Mutating a nanobody against a Cytophagales lipocalin-like protein

The target is a lipocalin-like domain-containing protein from Cytophagales. Its site lies mostly on β-strands, with some adjoining loop, and mixes charged and nonpolar side chains.

Target sequence: MHTKYISGLVLTLFCLMGTTCRQAPEALDPFYDKTWLHAVEEDSAEVEVYRPNTYAFPPSRGRTGFSLSADGTFRLFTIAPTDGLEEHPGRWKKVKDDVLRIRFAAEQPEGFDLQIISLAPDLLKIKKVPTKAP

Starting nanobody (VHH): QVQLVESGGGLVRPGGSLRLSCAASGSISSLDSVGWYRQAPGKQRELVARIFSSGNINYADSVKGRFTISRDNAKNAVYLQMNSLKPEDTAVYYCNAIDLDDPIKEYWGQGTQVTVSS

Predicted structure:
């Protein structure tokens, strides 16, 4: 009894610790299937904060944002001079574990690298990585 | 590979209308977006209008309210209805299509001249 219990406990602990053996969702899963809007009020230094478009933002004239799809597409949403929303299609790829490279169609806007500082379902913190040295 | 051919350009008086057509040699239903650019002599090519597969549309500020872009996927065609034309709309108009493959592919037509003068 005690030997089977100890063996069972050890196996249970390994199986519970083996929950790490269940492959976690892809690291970028929280990015997908939503539009991230710039919560500029929460920015600090060079870290930009984004929240899903379902977040209860304070009133504003509009917000820049973006979306990513698992198929590698990237869409940037900007505010036109006339306060209209503009869409800029592009692609993303992972170049490091925490860095995505963004490129756009039609030469505009210029691409950039996006460093992920933190990624959760309702909160995204990023840093735009400079593409040119001074 | 998609080939694009524009038609419908011409000479019109200020305040007039034209409808540009862009015929595609391949299916446009799988493309991310299709659109129109224009280039006046001595100026850079600029976006006029782009319609996305989502149904979203970008317009240049200078044409909002006067121009309307549309597409017909069954006919593989893109249209630009241009109303209330002004002399500053004079340019060569180019059809453009974007395929968001890796790498991104862009297709351009040869252009059609639009001239607005009294």

All structures and changes in binding are computed predictions, with no measurement to confirm them. Numbering runs sequentially along each chain, not by an antibody scheme, and residues are the binder's unless marked as the target's. Each design is made from, and compared with, the best so far, called the parent.

1. Asp32 in CDR1 forms a salt bridge with target Arg75. Leu100 in CDR3 rests on target Thr73, Pro89 and Gly90, and its backbone hydrogen-bonds to target Arg91. What would you expect from Asp32Phe with Leu100Phe? Result: Expect much weaker binding. No reliable pose emerges. The lost charge pair, the added bulk or both could be responsible.

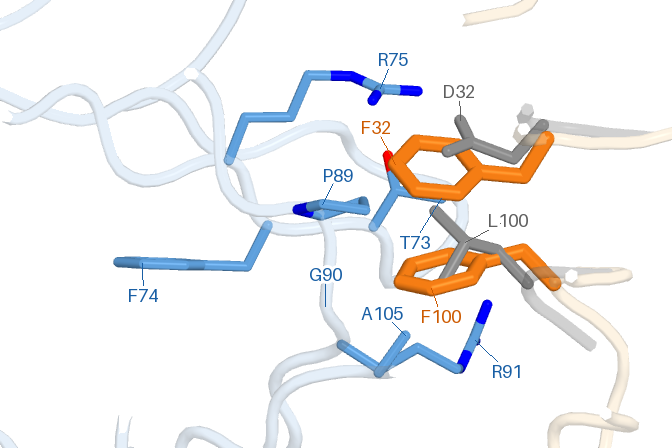
Asp32Phe and Leu100Phe are overlaid on the parent's pose near target Arg75, Pro89 and Gly90, with old side chains gray, new ones orange and target residues blue. The close-ups each come from a single predicted structure, whose polar contacts are dashed; some don't hold up in repeat predictions, and the text doesn't count them.

2. In CDR2, Asn56 hydrogen-bonds to target Glu87, while Asn58 bonds to that residue's backbone and touches target Glu86. Is Asn56Leu with Asn58Phe affinity-enhancing, affinity-reducing or affinity-neutral? Result: Predicted to be strongly affinity-reducing. The binder cannot be placed with confidence, perhaps because neither new side chain can form hydrogen bonds.

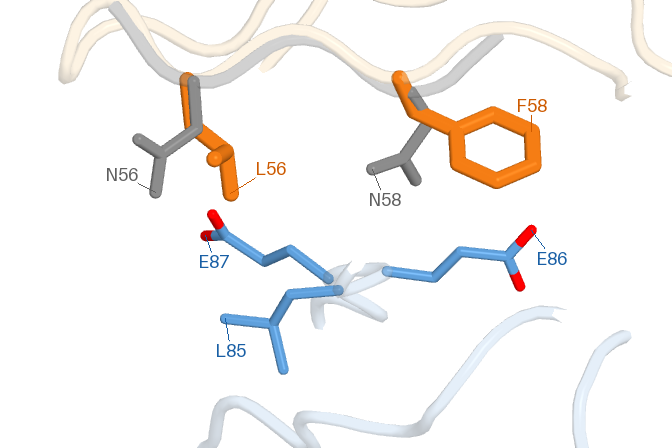
Asn56Leu and Asn58Phe are overlaid on the parent's pose beside target Leu85, Glu86 and Glu87.

3. Phe52 in CDR2 lies against target Glu87 and Pro89, and Asp102 in CDR3 against target Arg91. How does Phe52Leu with Asp102Pro alter recognition? Result: Predicted recognition worsens sharply, leaving no dependable pose. Leucine may be a poor substitute for a flat ring, or proline may constrain CDR3 unfavorably.

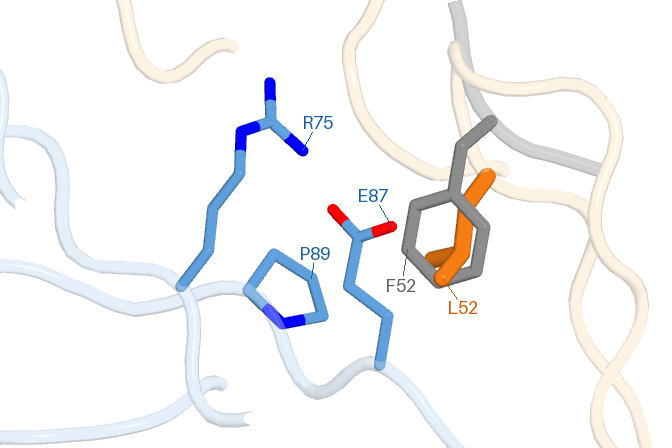
Phe52Leu is shown with target Arg75, Glu87 and Pro89.

4. Glu106 in CDR3 touches target Ala106 and hydrogen-bonds to its backbone. Is the Glu106His design predicted to be the better binder? Result: Yes, predicted better, and it becomes the parent. His106 bonds to the backbone of target Ala105 instead. Asp32 now touches target Pro89 and nears the like-charged target Glu87, while Ile104 leaves target Gly90. The new bond may help, as may removing a negative charge near target Glu107.

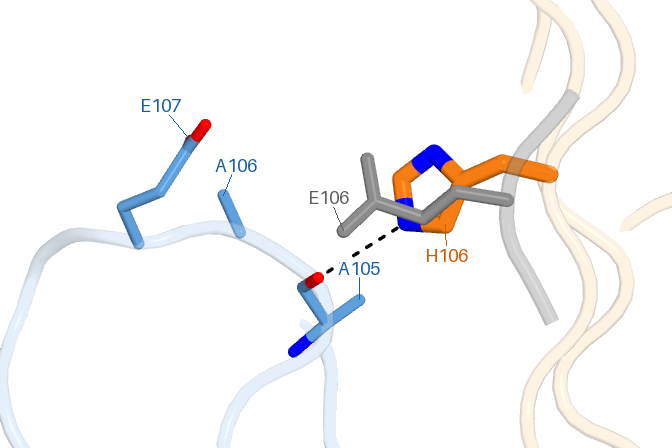
Glu106His is shown with target Ala105, Ala106 and Glu107.

5. Asn56 still bonds to target Glu87, and Asp102 leans on target Arg91. Does Asn56Ile with Asp102Gly gain or lose affinity? Result: It loses much of its predicted affinity, and its placement is uncertain. Giving up a hydrogen bond while loosening CDR3 may be too costly in this parent.

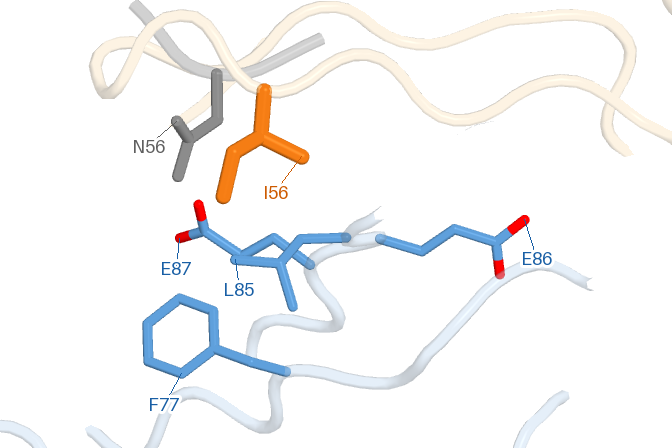
Asn56Ile is shown with target Phe77, Leu85, Glu86 and Glu87.

6. Pro103 in CDR3 has no lasting target contact. What would you expect from Pro103Ser with Asn56Ile, which again replaces the partner of target Glu87? Result: Expect weaker binding. Ile56 lies against target Phe77, Leu85, Glu86 and Glu87, and Ser103 grazes target Arg91. Ile104 gains target Arg103, while Asp102 loses target Arg91. These contacts do not readily explain the decline.

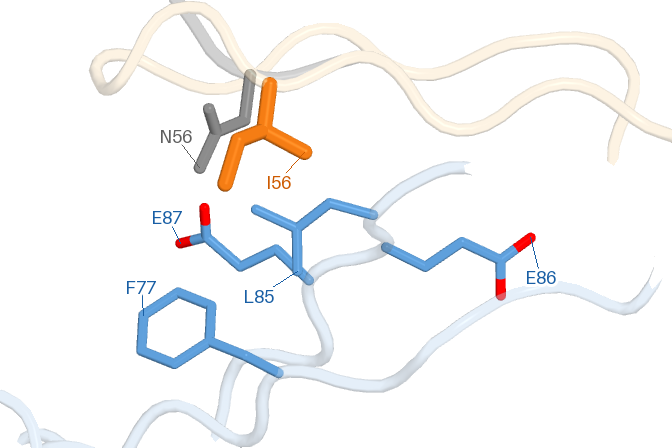
Asn56Ile appears beside target Phe77 and Leu85 through Glu87.

7. Phe52 covers target Glu87 and Pro89, whereas Asp101 in CDR3 only brushes target Arg91. Does Phe52Ser with Asp101Glu count as enhancing, reducing or neutral for affinity? Result: Strongly affinity-reducing in the prediction, with no trustworthy pose. Losing the ring's packing seems the likelier cause, although the mutations are not separated.

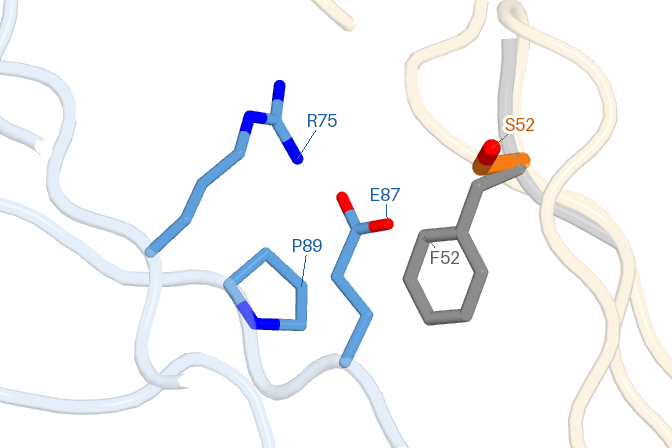
Phe52Ser is overlaid on the parent's pose near target Arg75, Glu87 and Pro89.

8. Asp102 rests against target Arg91, and Pro103 has no steady partner. How does Asp102Gly with Pro103Ser alter recognition? Result: Predicted recognition improves, and both mutations join His106 in the parent. Each new residue only skims target Arg91. Ile104 gains target Arg103, and Leu100 loses target Pro89. A more flexible loop may settle better on the strands, though the contacts give no clear explanation.

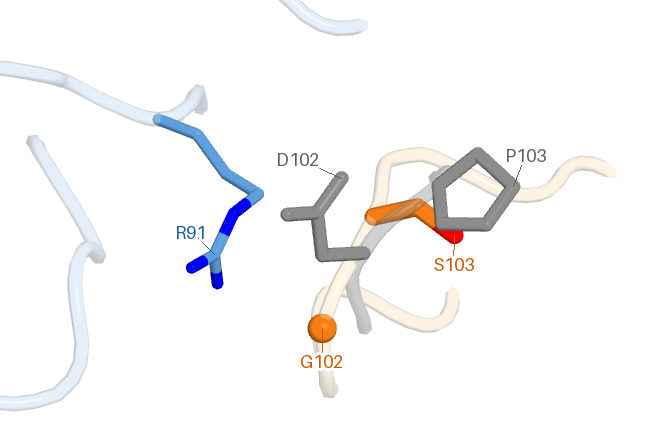
Asp102Gly and Pro103Ser are shown with target Arg91.

9. In this parent, Ser54 in CDR2 hydrogen-bonds to target Glu87. Leu100 touches target Thr73 and Gly90 and keeps its backbone bond to target Arg91. Is Ser54Asn with Leu100Tyr predicted to bind better? Result: No, predicted far worse, without a convincing pose. Both replacements are larger, and either could crowd the interface.

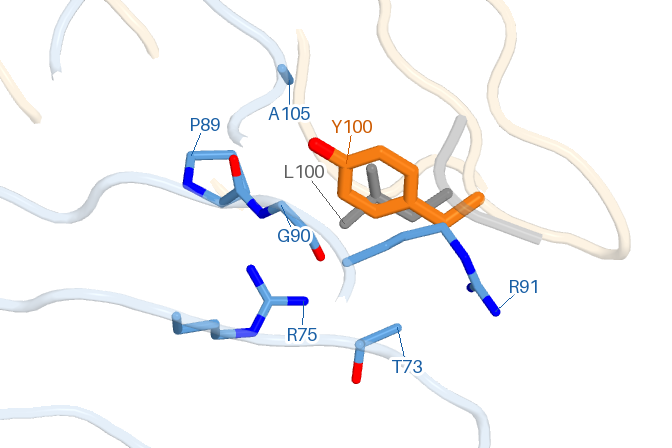
Leu100Tyr is overlaid on the parent's pose near target Thr73, Gly90 and Arg91.

10. Val34 in CDR1 makes no persistent target contact, and Asn56 bonds to target Glu87. Does Val34Met with Asn56Ile gain or lose affinity? Result: It gains predicted affinity, and both mutations are carried forward. Ile56 spans target Phe77, Leu85, Glu86 and Glu87, while Met34 has no steady partner. Asp32 loses target Pro89, and Leu100 loses target Thr73. Isoleucine plausibly suits this partly nonpolar patch, yet designs 5 and 6 carry it too and fall behind. The gain may therefore depend on Met34 or on the altered CDR3.

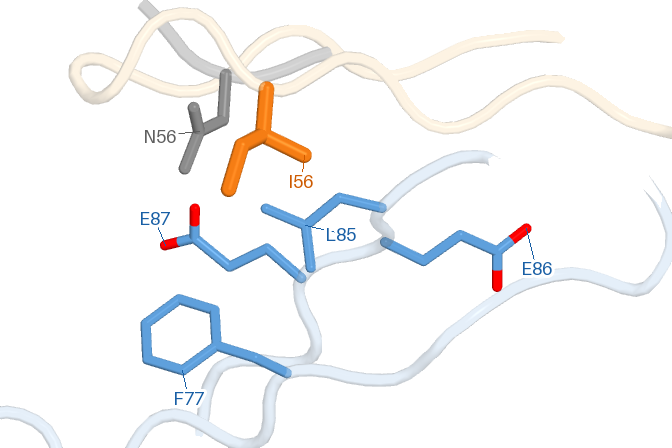
Asn56Ile is drawn with target Phe77, Leu85, Glu86 and Glu87.

11. Phe52 sits on target Glu87 and Pro89, and His106 bonds to the backbone of target Ala105. What would you expect from Phe52Thr with His106Glu? Result: Expect much weaker binding. No reliable complex is found. The pair removes the ring and reverses the favorable mutation of design 4, so both may contribute.

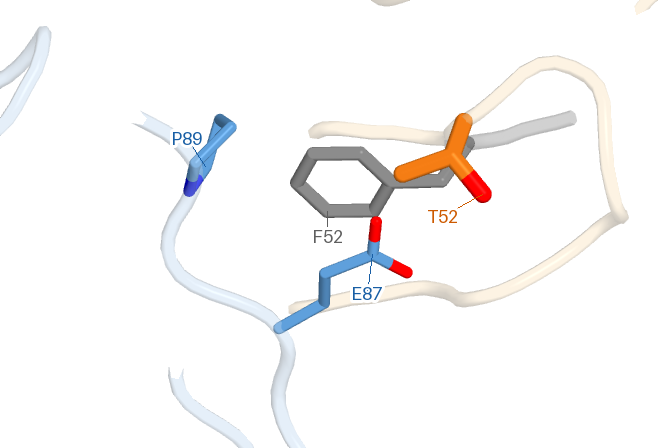
Phe52Thr is overlaid on the parent's pose beside target Glu87 and Pro89.

12. Asp32 pairs with target Arg75, and Phe52 meets target Glu87 and Pro89. Is Asp32Gln with Phe52Asp affinity-enhancing, affinity-reducing or affinity-neutral? Result: Predicted to be strongly affinity-reducing, with the pose unresolved. Glutamine cannot keep the salt bridge, and Asp52 would probably repel target Glu87.

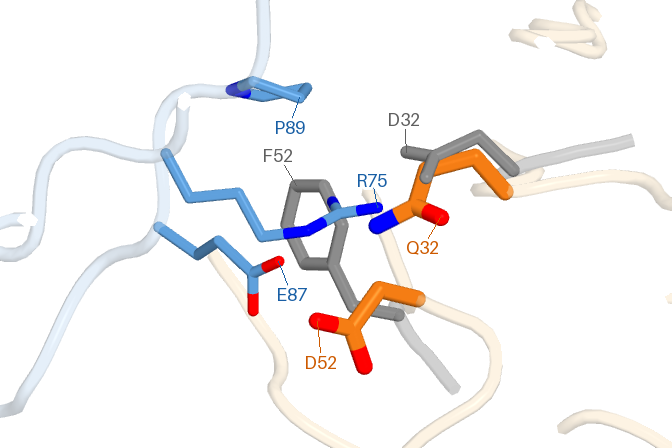
Asp32Gln and Phe52Asp are overlaid on the parent's pose near target Arg75, Glu87 and Pro89.

13. Leu100 lies over target Gly90, its backbone bonded to target Arg91. How does Leu100Trp alone alter recognition? Result: Predicted recognition worsens greatly, and no credible pose remains. Here the loss belongs to one mutation. Tryptophan is probably too bulky for a spot where the binder's backbone comes close to the target strand, which also fits designs 1 and 9.

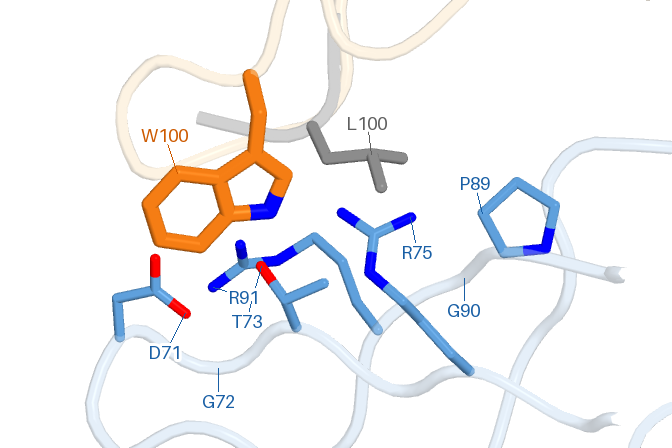
Leu100Trp is overlaid on the parent's pose near target Thr73, Pro89, Gly90 and Arg91.

14. Ile56 contacts target Phe77 and Leu85 through Glu87. Is the Ile56Lys design predicted to be the better binder? Result: No, predicted far worse. The binder shifts, with Lys56 touching target Glu87 and Pro89 and bonding to the former's backbone. Asn58 loses its hold on target Glu86 and Glu87, and framework Lys64 loses its hydrogen bond to target Thr82. Despite the nearby glutamates, lysine makes no salt bridge, which suggests that nonpolar packing serves this position better than positive charge.

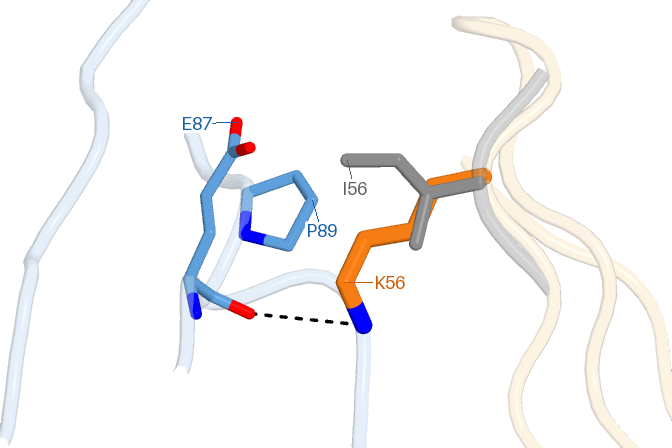
Ile56Lys is shown with target Glu87 and Pro89, with the parent overlaid on the new pose.

15. Leu100 contacts target Gly90 and Arg91, and His106 bonds to target Ala105. Does Leu100Asp with His106Tyr gain or lose affinity? Result: It loses predicted affinity heavily and has no well-defined pose. Burying aspartate in place of leucine is probably costly, and tyrosine may not reproduce histidine's bond.

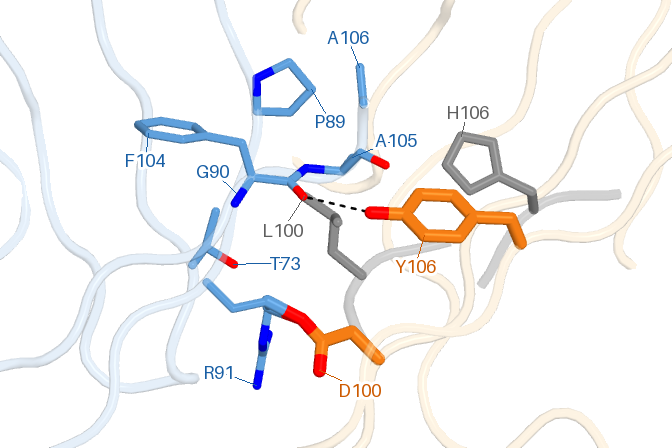
Leu100Asp and His106Tyr are shown with target Gly90, Arg91, Phe104 and Ala105.

16. Asp32 keeps its salt bridge to target Arg75, and in this parent the Gly102 backbone hydrogen-bonds to target Arg91. What would you expect from Asp32Phe with Gly102Val? Result: Expect much weaker binding. The binder's placement is doubtful. Phenylalanine removes the charge pair, and branched valine may resist a backbone shape that glycine allows.

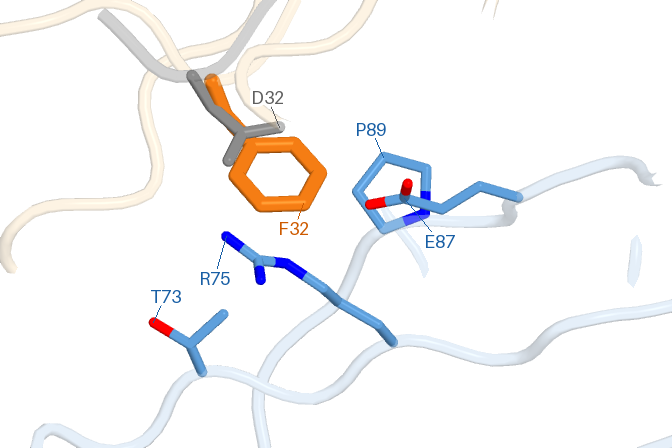
Asp32Phe is shown with target Thr73, Arg75, Glu87 and Pro89.

17. Leu100 again starts against target Gly90 and Arg91, with His106 bonded to target Ala105. Is Leu100Glu with His106Met enhancing, reducing or neutral for affinity? Result: Computed to be strongly affinity-reducing, with no dependable pose. Glutamate may be hard to bury, and methionine's side chain cannot donate a hydrogen bond.

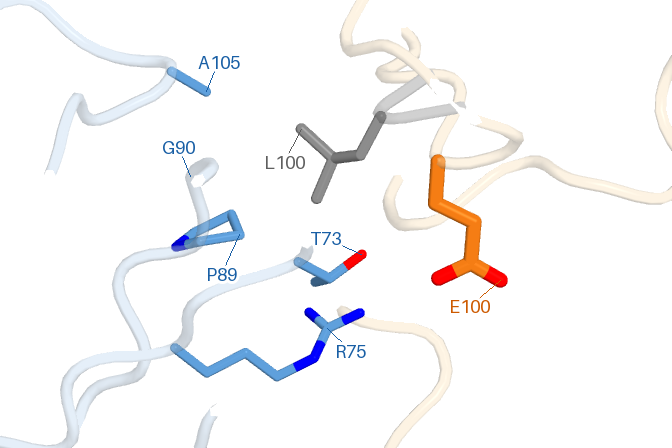
Leu100Glu is overlaid on the parent's pose near target Thr73, Pro89 and Gly90.

18. Ile56 covers target Phe77 and Leu85 through Glu87, and the Gly102 backbone bonds to target Arg91. How does Ile56Asn with Gly102Asp, restoring two starting residues, alter recognition? Result: Predicted recognition worsens. Asn56 touches and hydrogen-bonds to target Glu87. Asp102 forms a salt bridge with target Arg91 and a backbone bond to target Arg103, and Leu100 regains target Pro89. The new polar contacts, which must compete with water, may not repay the lost isoleucine packing or glycine flexibility.

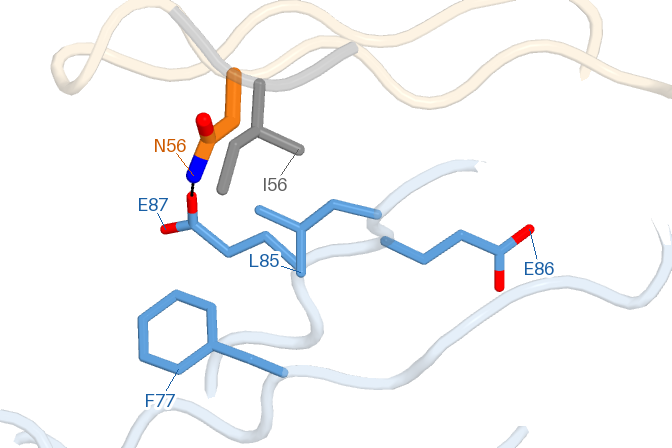
Ile56Asn is shown with target Phe77, Leu85, Glu86 and Glu87.

The best overall is design 10, which carries Val34Met, Asn56Ile, Asp102Gly, Pro103Ser and Glu106His. It is predicted to bind far better than the start, and its interface is modelled with confidence.

Final sequence: QVQLVESGGGLVRPGGSLRLSCAASGSISSLDSMGWYRQAPGKQRELVARIFSSGIINYADSVKGRFTISRDNAKNAVYLQMNSLKPEDTAVYYCNAIDLDGSIKHYWGQGTQVTVSS

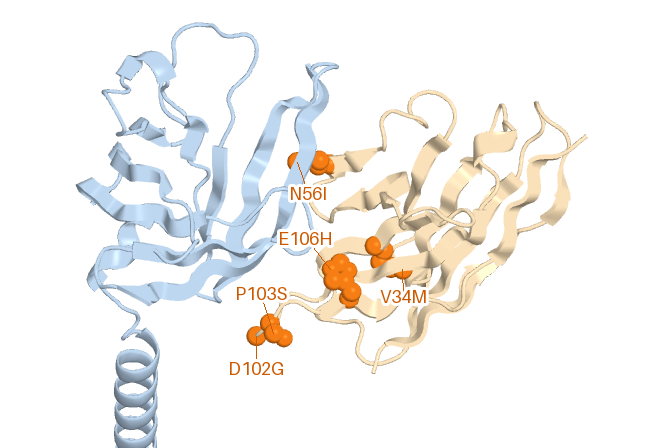
The final complex shows the target in pale blue and the binder in pale orange, with mutated side chains as orange spheres.

Against this target, the predictions favor a CDR2 that covers the strand from target Leu85 to Pro89. That means an aromatic Phe52, hydrogen bonds from Ser54 and Asn58 to target Glu87, and a nonpolar Ile56 reaching target Phe77 and Leu85, though Ile56 is favored only alongside Met34, Gly102 and Ser103. Acidic Asp32 pairs with target Arg75, and Lys64 bonds to target Thr82.

In CDR3, they favor a medium-sized nonpolar Leu100 over target Gly90 and a flexible Gly102 and Ser103, with backbone bonds from positions 100 and 102 to target Arg91. Ile98 and Ile104, never mutated, rest on target Ala105, whose backbone bonds to His106.

Single mutations argue against tryptophan at binder position 100, lysine at 56 and glutamate at 106. Paired mutations, which assign blame less surely, argue against replacing Asp32 or Phe52 and against other aromatic or acidic residues at 100: every such design is predicted to bind far more weakly.